# Mutating a minibinder against a pyocin knob domain-containing protein

The target was a pyocin knob domain-containing protein from Phocaeicola vulgatus.

Target sequence: MLLGGLIGINDSWFRSRIPTFKGDVETLVVSGIYGITPESINNPINGYGILSVFSVGNESRVMYLLISVNGATFIRVKYDKSDSKWKKLSLAS

Starting binder: SKLSKELSEKIQRFAKKALEAYNSGDEEKRRKLFAEILKLAAEIINEYLSEYKAKFIENEDGSATFELRDEDGELIFKVTLNLN

The predicted pose of the binder on its target:
């Protein structure tokens, strides 16, 4: 019986603006949308972006979608079997 | 390999929306952004990460469900979100 299958996201970021996170992005395991800055640690961009974290309350199971303000996009899926690490998407022009 | 042109254009347009939502006090824009992120993530995964399969489902009660499975069909996680 896992808690994560039913979690609704009612974080404060809906109410005012997307919260900024300056710590180690690899510690973000609570579903939500976070503002990422050049001060954020272990992120694959040098600049600002929006990091979406999708998890079920289990630190070993998480998906990250990071889209920078200039469009550079990274995805990472981590769970028991594997950690894809940051994969930069190749966008068509 | 590259994402399709259609999905690439969606991502580029989304980056502009994300900047607006990041700087906005408008809750409706942020809610729409969140729904678009979930849907976009499923599209990205299904087109770009062949070792996974994702679904984005809009439920009748106004919630949305995002489901992620590996290539063996095993559930990695499933999240149901209230977007209202």
């Amino acid at each position: 019986m896992l808690l994560g299958g039913l979690i609704g996201i009612n974080d404060s970021w809906f109410r005012s603006r997307i919260p900024t996170f300056k710590g180690d992005v690899e510690t973000l395991v609570v579903s939500g949308i976070y503002g990422i800055t050049p001060e954020s640690i272990n992120n694959p961009i040098n600049g600002y972006g929006i990091l979406s974290v999708f998890s079920v309350g289990n630190e070993s199971r998480v998906m990250y979608l990071l889209i920078s303000v200039n469009g550079a996009t990274f995805i990472r899926v981590k769970y028991d079997k594997s950690d894809s690490k940051w994969k930069k998407l190749s966008l068509a022009s | 390999s590259k994402l399709s042109k259609e999905l690439s254009e969606k991502i580029q347009r989304f980056a502009k929306k994300a900047l607006e939502a990041y700087n906005s006090g408008d809750e409706e824009k942020r809610r729409k952004l969140f729904a678009e992120i979930l849907k976009l993530a499923a599209e990205i995964i299904n087109e770009y990460l062949s070792e996974y399969k994702a679904k984005f489902i809009e439920n009748e009660d106004g919630s949305a469900t995002f489901e992620l499975r590996d290539e063996d069909g095993e559930l990695i996680f499933k999240v149901t979100l209230n977007l209202n």

Nothing was measured in a lab: every structure and outcome here was computed.

## Phe34Trp/Ile76Leu

The binder's helical Phe34 lay against target Trp13, Phe14 and Ile33, while its strand residue Ile76 touched target Tyr79 and hydrogen-bonded through its backbone to target Arg61. With Phe34Trp/Ile76Leu, predicted binding got much worse. No reliable pose emerged, leaving the cause open.

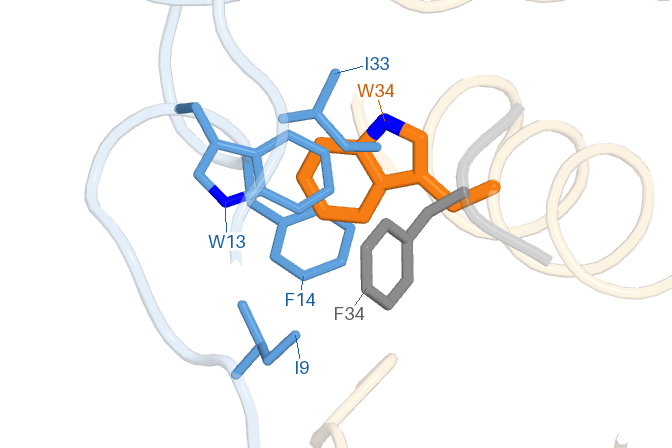
Phe34Trp overlaid on the earlier pose near target Trp13, Phe14 and Ile33, with the old side chain gray, the new one orange and target residues blue. Only one of the repeated predictions is pictured each time, with dashes for its possible hydrogen bonds; the description keeps to bonds found in a majority of the models.

## Leu49Pro/Phe77Gln

The binder's loop residue Leu49 touched target Ile75, and its strand residue Phe77 met target Phe54, Val56, Val62 and Met63. Against the incumbent, this variant was predicted to be a far poorer binder. It could not be placed with confidence; glutamine plausibly suited that greasy patch badly, though proline may also have distorted the loop.

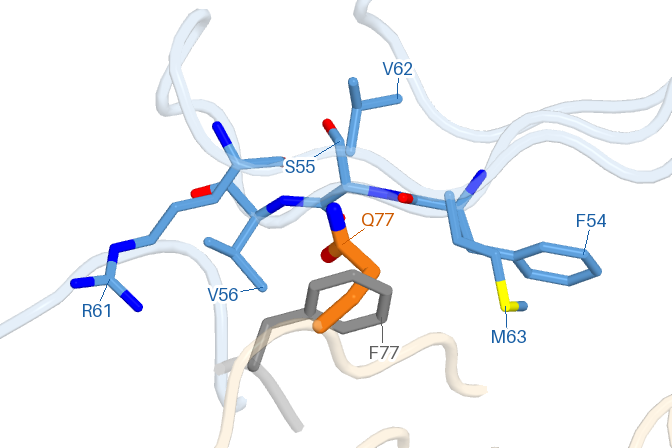
Phe77Gln overlaid on the earlier pose near target Phe54, Val56, Val62 and Met63.

## Ile76Glu/Thr80Ile

Binder Ile76 contacted target Arg61 and Tyr79, and along the same strand Thr80 paired backbones with target Gly8. The variant came out a much weaker predicted hit than the incumbent. Without a trustworthy pose, neither mutation could be singled out.

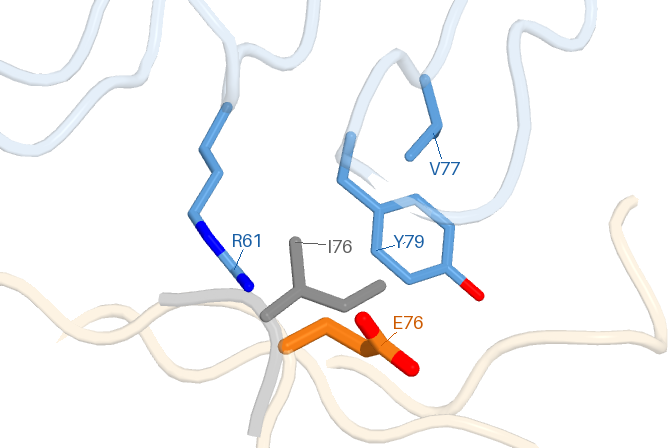
Ile76Glu overlaid on the earlier pose near target Arg61, Val77 and Tyr79.

## Arg30Glu/Leu81Ile

Arg30, in the binder's second helix, hydrogen-bonded to the backbone of target Phe14, Arg15 and Ser16 and leaned on Arg17. Binder Leu81 had no consistent partner. Per the model, this pair probably enhanced recognition of the target.

Glu30 lay against target Arg17 and Ile18, hydrogen-bonding to the latter's backbone, and Ile81 reached target Phe14. An acid may suit this arginine-bearing loop, although the credit could not be divided. Both mutations were carried forward.

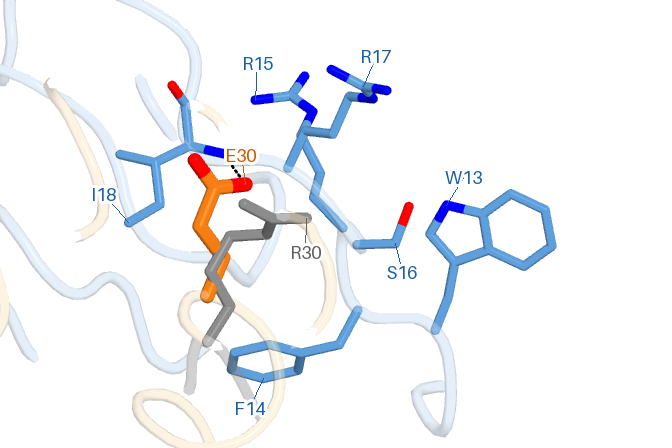
Arg30Glu beside the target stretch from Trp13 to Ile18.

## Ile44Tyr/Tyr48Phe

In the binder's second helix, Ile44 touched target Leu65 and Leu89, while Tyr48 touched Leu89 and hydrogen-bonded to the target's Lys88 backbone. The predicted outcome was a large loss of binding. No dependable pose formed; crowding at 44 or the missing hydroxyl at 48 could have been responsible.

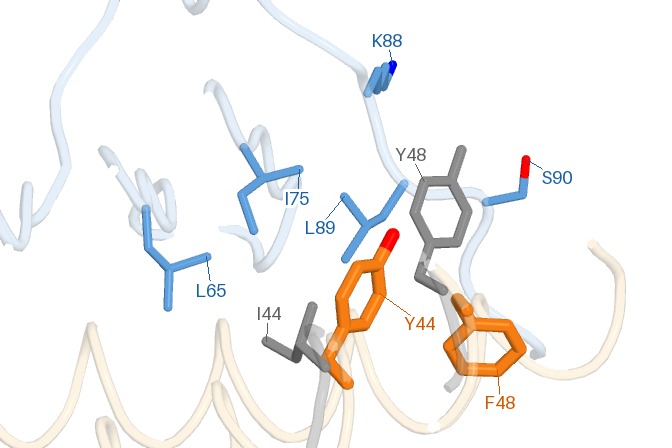
Ile44Tyr/Tyr48Phe overlaid on the earlier pose near target Leu65, Lys88 and Leu89.

## Leu3Tyr/Leu49Arg

Binder Leu3 rested on target Leu89 and Leu91 and paired backbones with Ser90; binder Leu49 touched target Ile75. When both were replaced, predicted binding fell sharply. The binder adopted a different pose, with Tyr3 at target Gly71 and Leu91, and Arg49 at target Ser90 and Ala92. The leucines may have helped set the original alignment.

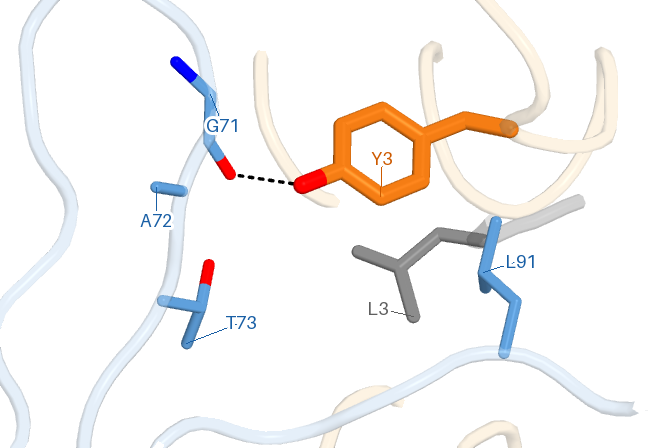
Leu3Tyr near target Gly71 and Leu91, with the old binder overlaid on the new pose.

## Ile11Pro/Arg31Ser

Ile11, in the binder's first helix, contacted target Ile67 and Leu91, while binder Arg31 grazed target Ser16. These mutations were predicted to leave a far poorer binder than the incumbent. Pro11 only brushed target Ile67, and Ser31 found no regular partner. Proline lacks the backbone NH that a helix needs, making it the likelier culprit.

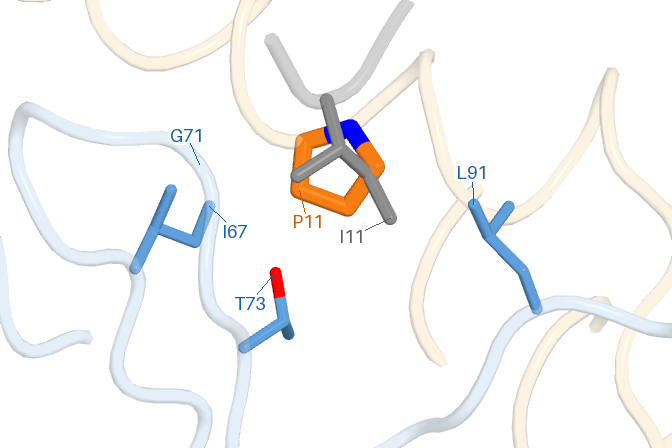
Ile11Pro near target Ile67 and Leu91.

## Leu3Gln/Lys5Met

Binder Leu3 held target Leu89, Ser90 and Leu91, whereas binder Lys5 skimmed target Ala92 and Ser93. The pair gave a much weaker predicted hit. Gln3 kept no lasting contact, Met5 grazed target Ala92, and binder Lys2 and Ser8 also let go of the target's tail. Leucine probably helped anchor this end.

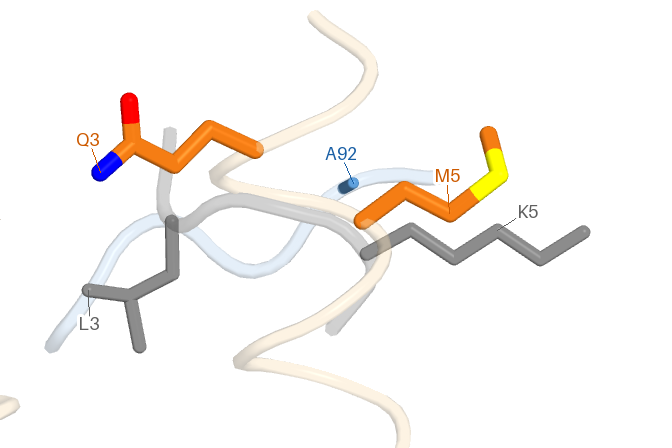
Leu3Gln/Lys5Met near target Ala92, with the old binder overlaid on the new pose.

## Leu38Met/Val79Thr

The binder's helical Leu38 sat on target Phe54, and its strand residue Val79 lightly touched target Ser31 and Ser55. According to the model, the variant probably improved recognition.

Met38 stayed on target Phe54, while Thr79 made only glancing contacts. Binder Phe34 gained target Ser31, Gly32 and Phe54, so flexible methionine may have let the helix settle, though its effect was not isolated. Both mutations joined the incumbent.

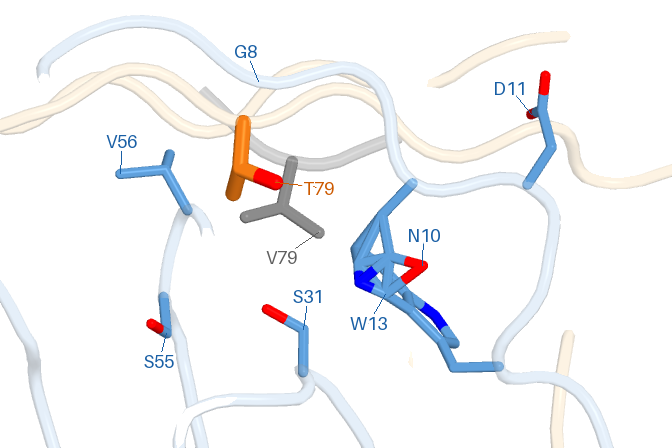
Val79Thr near target Gly8, Asn10, Ser31, Ser55 and Val56.

## Leu19Thr/Asp70Glu

The binder's helical Leu19 touched target Ile50 and Val69. Its strand residue Asp70 hydrogen-bonded to target Tyr79 and formed a salt bridge with Lys81. The computed outcome was no real change in binding. Thr19 merely brushed target Val69, and Glu70 kept Tyr79 but lost the bridge, suggesting that the lost contacts were dispensable or offset elsewhere. The incumbent stayed.

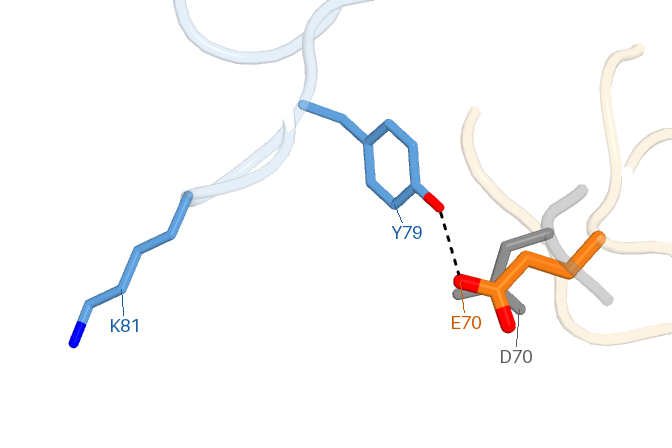
Asp70Glu near target Tyr79 and Lys81.

## Glu27Gln/Ile76Asn

The binder's helical Glu27 grazed target Ser16, and its Ile76 contacted target Arg61 and Tyr79. With these mutations, modelled binding became much worse. The pose shifted: Gln27 met target Ser16, and Asn76 kept target Tyr79 but lost the Arg61 hydrogen bond. Isoleucine favors strands and may have steadied this backbone better than any replacement tried.

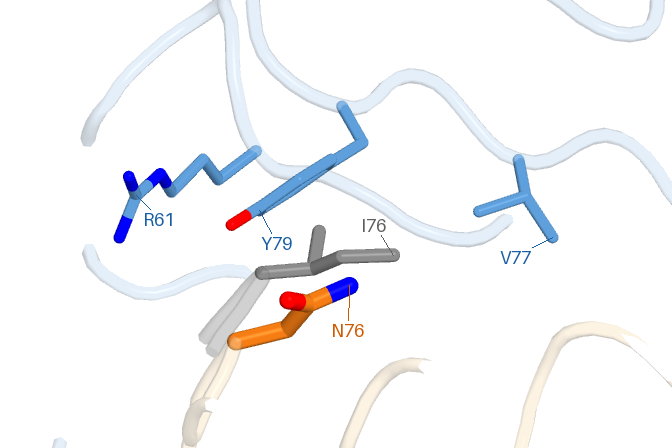
Ile76Asn near target Arg61, Val77 and Tyr79.

## Ala18Ile/Phe77Arg

The binder's helical Ala18 touched target Ile50, and its Phe77 covered target Phe54, Val56, Val62 and Met63. Relative to the incumbent, a far poorer binder was predicted. In a shifted pose, Ile18 met target Trp13, Ile50 and Val69, while Arg77 hydrogen-bonded to target Ser31 and Ser55. Like glutamine, arginine probably could not replace the ring's hydrophobic packing, though added bulk at 18 may have contributed.

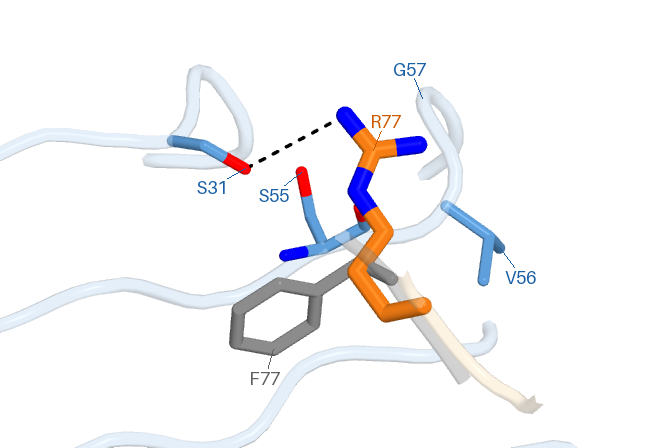
Phe77Arg near target Ser31, Ser55 and Val56, with the old binder overlaid on the new pose.

## Ile37Leu/Tyr52Arg

The binder's helical Ile37 contacted target Ser52, Phe54 and Leu65, and its strand residue Tyr52 lay on target Val77. This variant was a much weaker hit in the prediction. The binder moved, leaving Leu37 on target Ile33 and Arg52 without a stable partner. Altered branching or the lost ring could have unseated it.

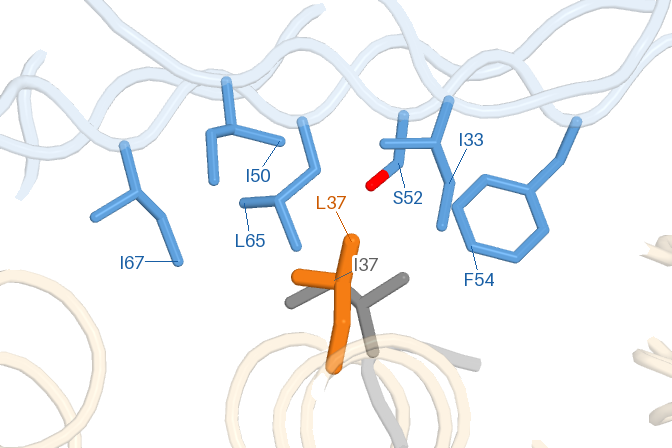
Ile37Leu near target Ile33, Ser52, Phe54 and Leu65.

## Phe34Trp/Ile44Lys

Binder Phe34 now nestled against target Ser31, Gly32, Ile33 and Phe54, and binder Ile44 touched target Leu65 and Leu89. Per the model, the pair probably impaired recognition severely. The pose shifted, with Trp34 on target Ile33 and Ile50, and Lys44 retaining only target Leu89. Both positions had now featured in two large predicted losses, hinting at tight requirements for shape.

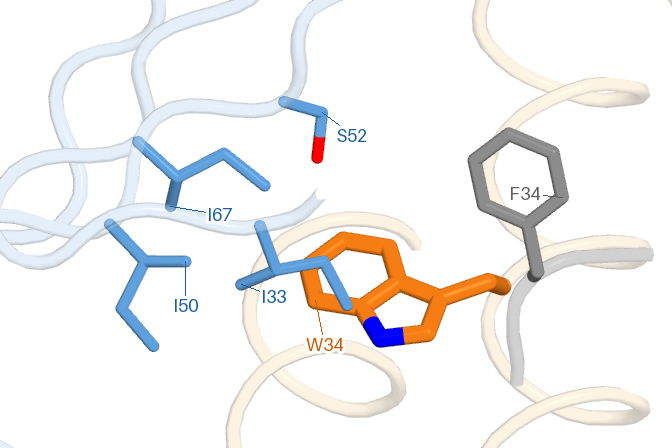
Phe34Trp near target Ile33 and Ile50, with the old binder overlaid on the new pose.

## Asn23Gln/Gly25Glu

The binder's helical Asn23 had no steady partner, and its loop residue Gly25 brushed target Arg17. The predicted outcome was a loss of binding. Neither new residue engaged the target, yet distant binder Lys2 and Leu3 lost contacts. The local contacts did not explain this; perhaps the turn needed glycine's flexibility.

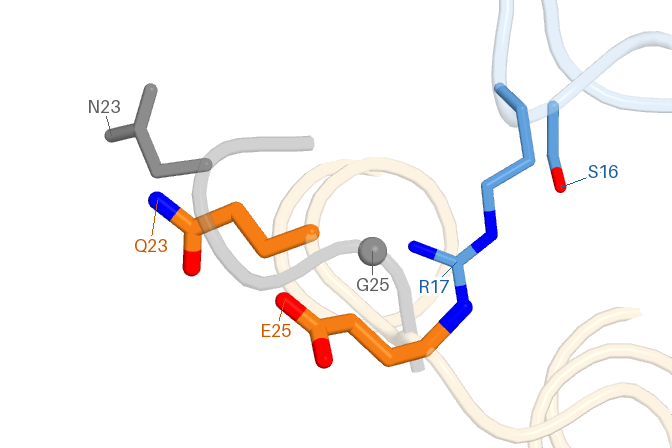
Asn23Gln/Gly25Glu near target Ser16 and Arg17.

## Ser8Thr/Thr79Ile

The binder's helical Ser8 touched target Leu91 and Ala92, hydrogen-bonding to the latter's backbone. Binder Thr79 skimmed target Gly8, Asn10, Ser31, Ser55 and Val56. With this pair, predicted binding got better.

Thr8 preserved the hydrogen bond, and Ile79 settled against target Phe54 and Ser55. A larger hydrophobic side chain plausibly filled space that valine and threonine had left open, though Thr8 may have helped too. Both were kept.

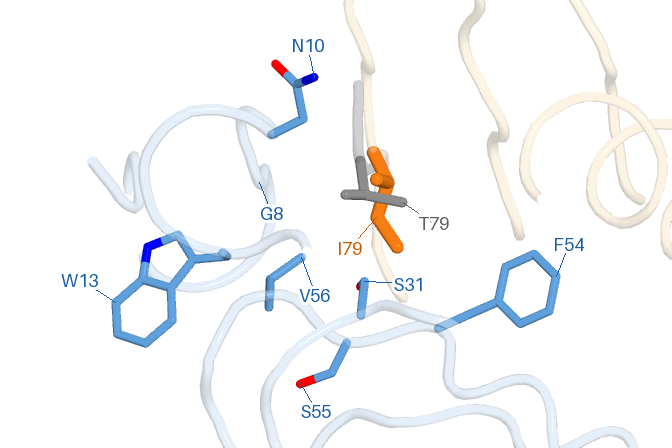
Thr79Ile near target Ser31, Phe54, Ser55 and Val56.

## Ala41Val/Asp72Glu

The binder's helical Ala41 touched target Phe54, and its loop residue Asp72 formed a salt bridge with target Lys81. The mutations were predicted to leave the binder essentially unchanged. Val41 added target Met63 and Leu65, while Glu72 lost the bridge, so the effects may have cancelled. The incumbent remained.

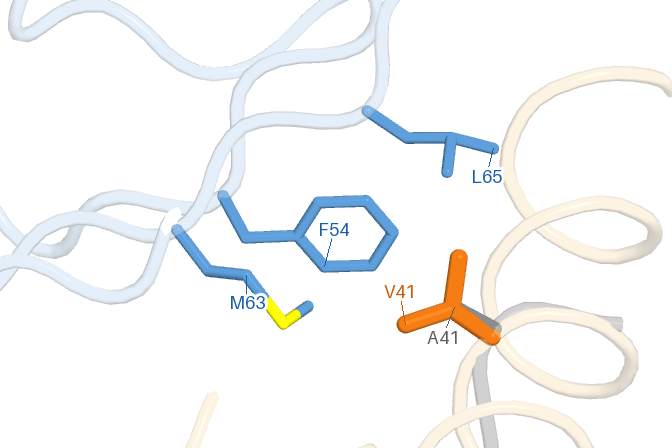
Ala41Val near target Phe54, Met63 and Leu65.

## What the predictions favored

The best design carried Ser8Thr/Arg30Glu/Leu38Met/Val79Ile/Leu81Ile and was predicted to bind far better than the start, with a confidently modelled interface.

Final binder: SKLSKELTEKIQRFAKKALEAYNSGDEEKERKLFAEIMKLAAEIINEYLSEYKAKFIENEDGSATFELRDEDGELIFKITINLN

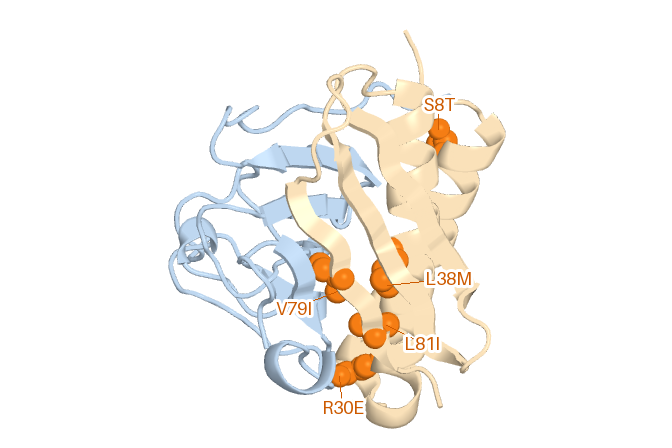
The final complex, with the target pale blue, the binder pale orange and side chains that differ from the start as orange spheres.

The predictions favored hydrophobic packing around target Phe54, supplied by binder Phe34, Ile37, Met38, Ala41, Phe66, Phe77 and Ile79. Around this core, they favored an acid at binder position 30 beside target Arg17, and a strand holding Ile76 and pairing with the backbone of target Leu6, Gly8 and Asn10. Binder Leu3, Thr8 and Tyr48 held the target's tail. Individual salt bridges to target Lys81 looked more negotiable.

Because mutations came in pairs, the cautions are inferences. The predictions argued against polar replacements for binder Leu3, Ile44, Tyr52 or Phe77, tryptophan at 34, proline in the first helix, and replacing Leu49, Ile76 or perhaps Gly25.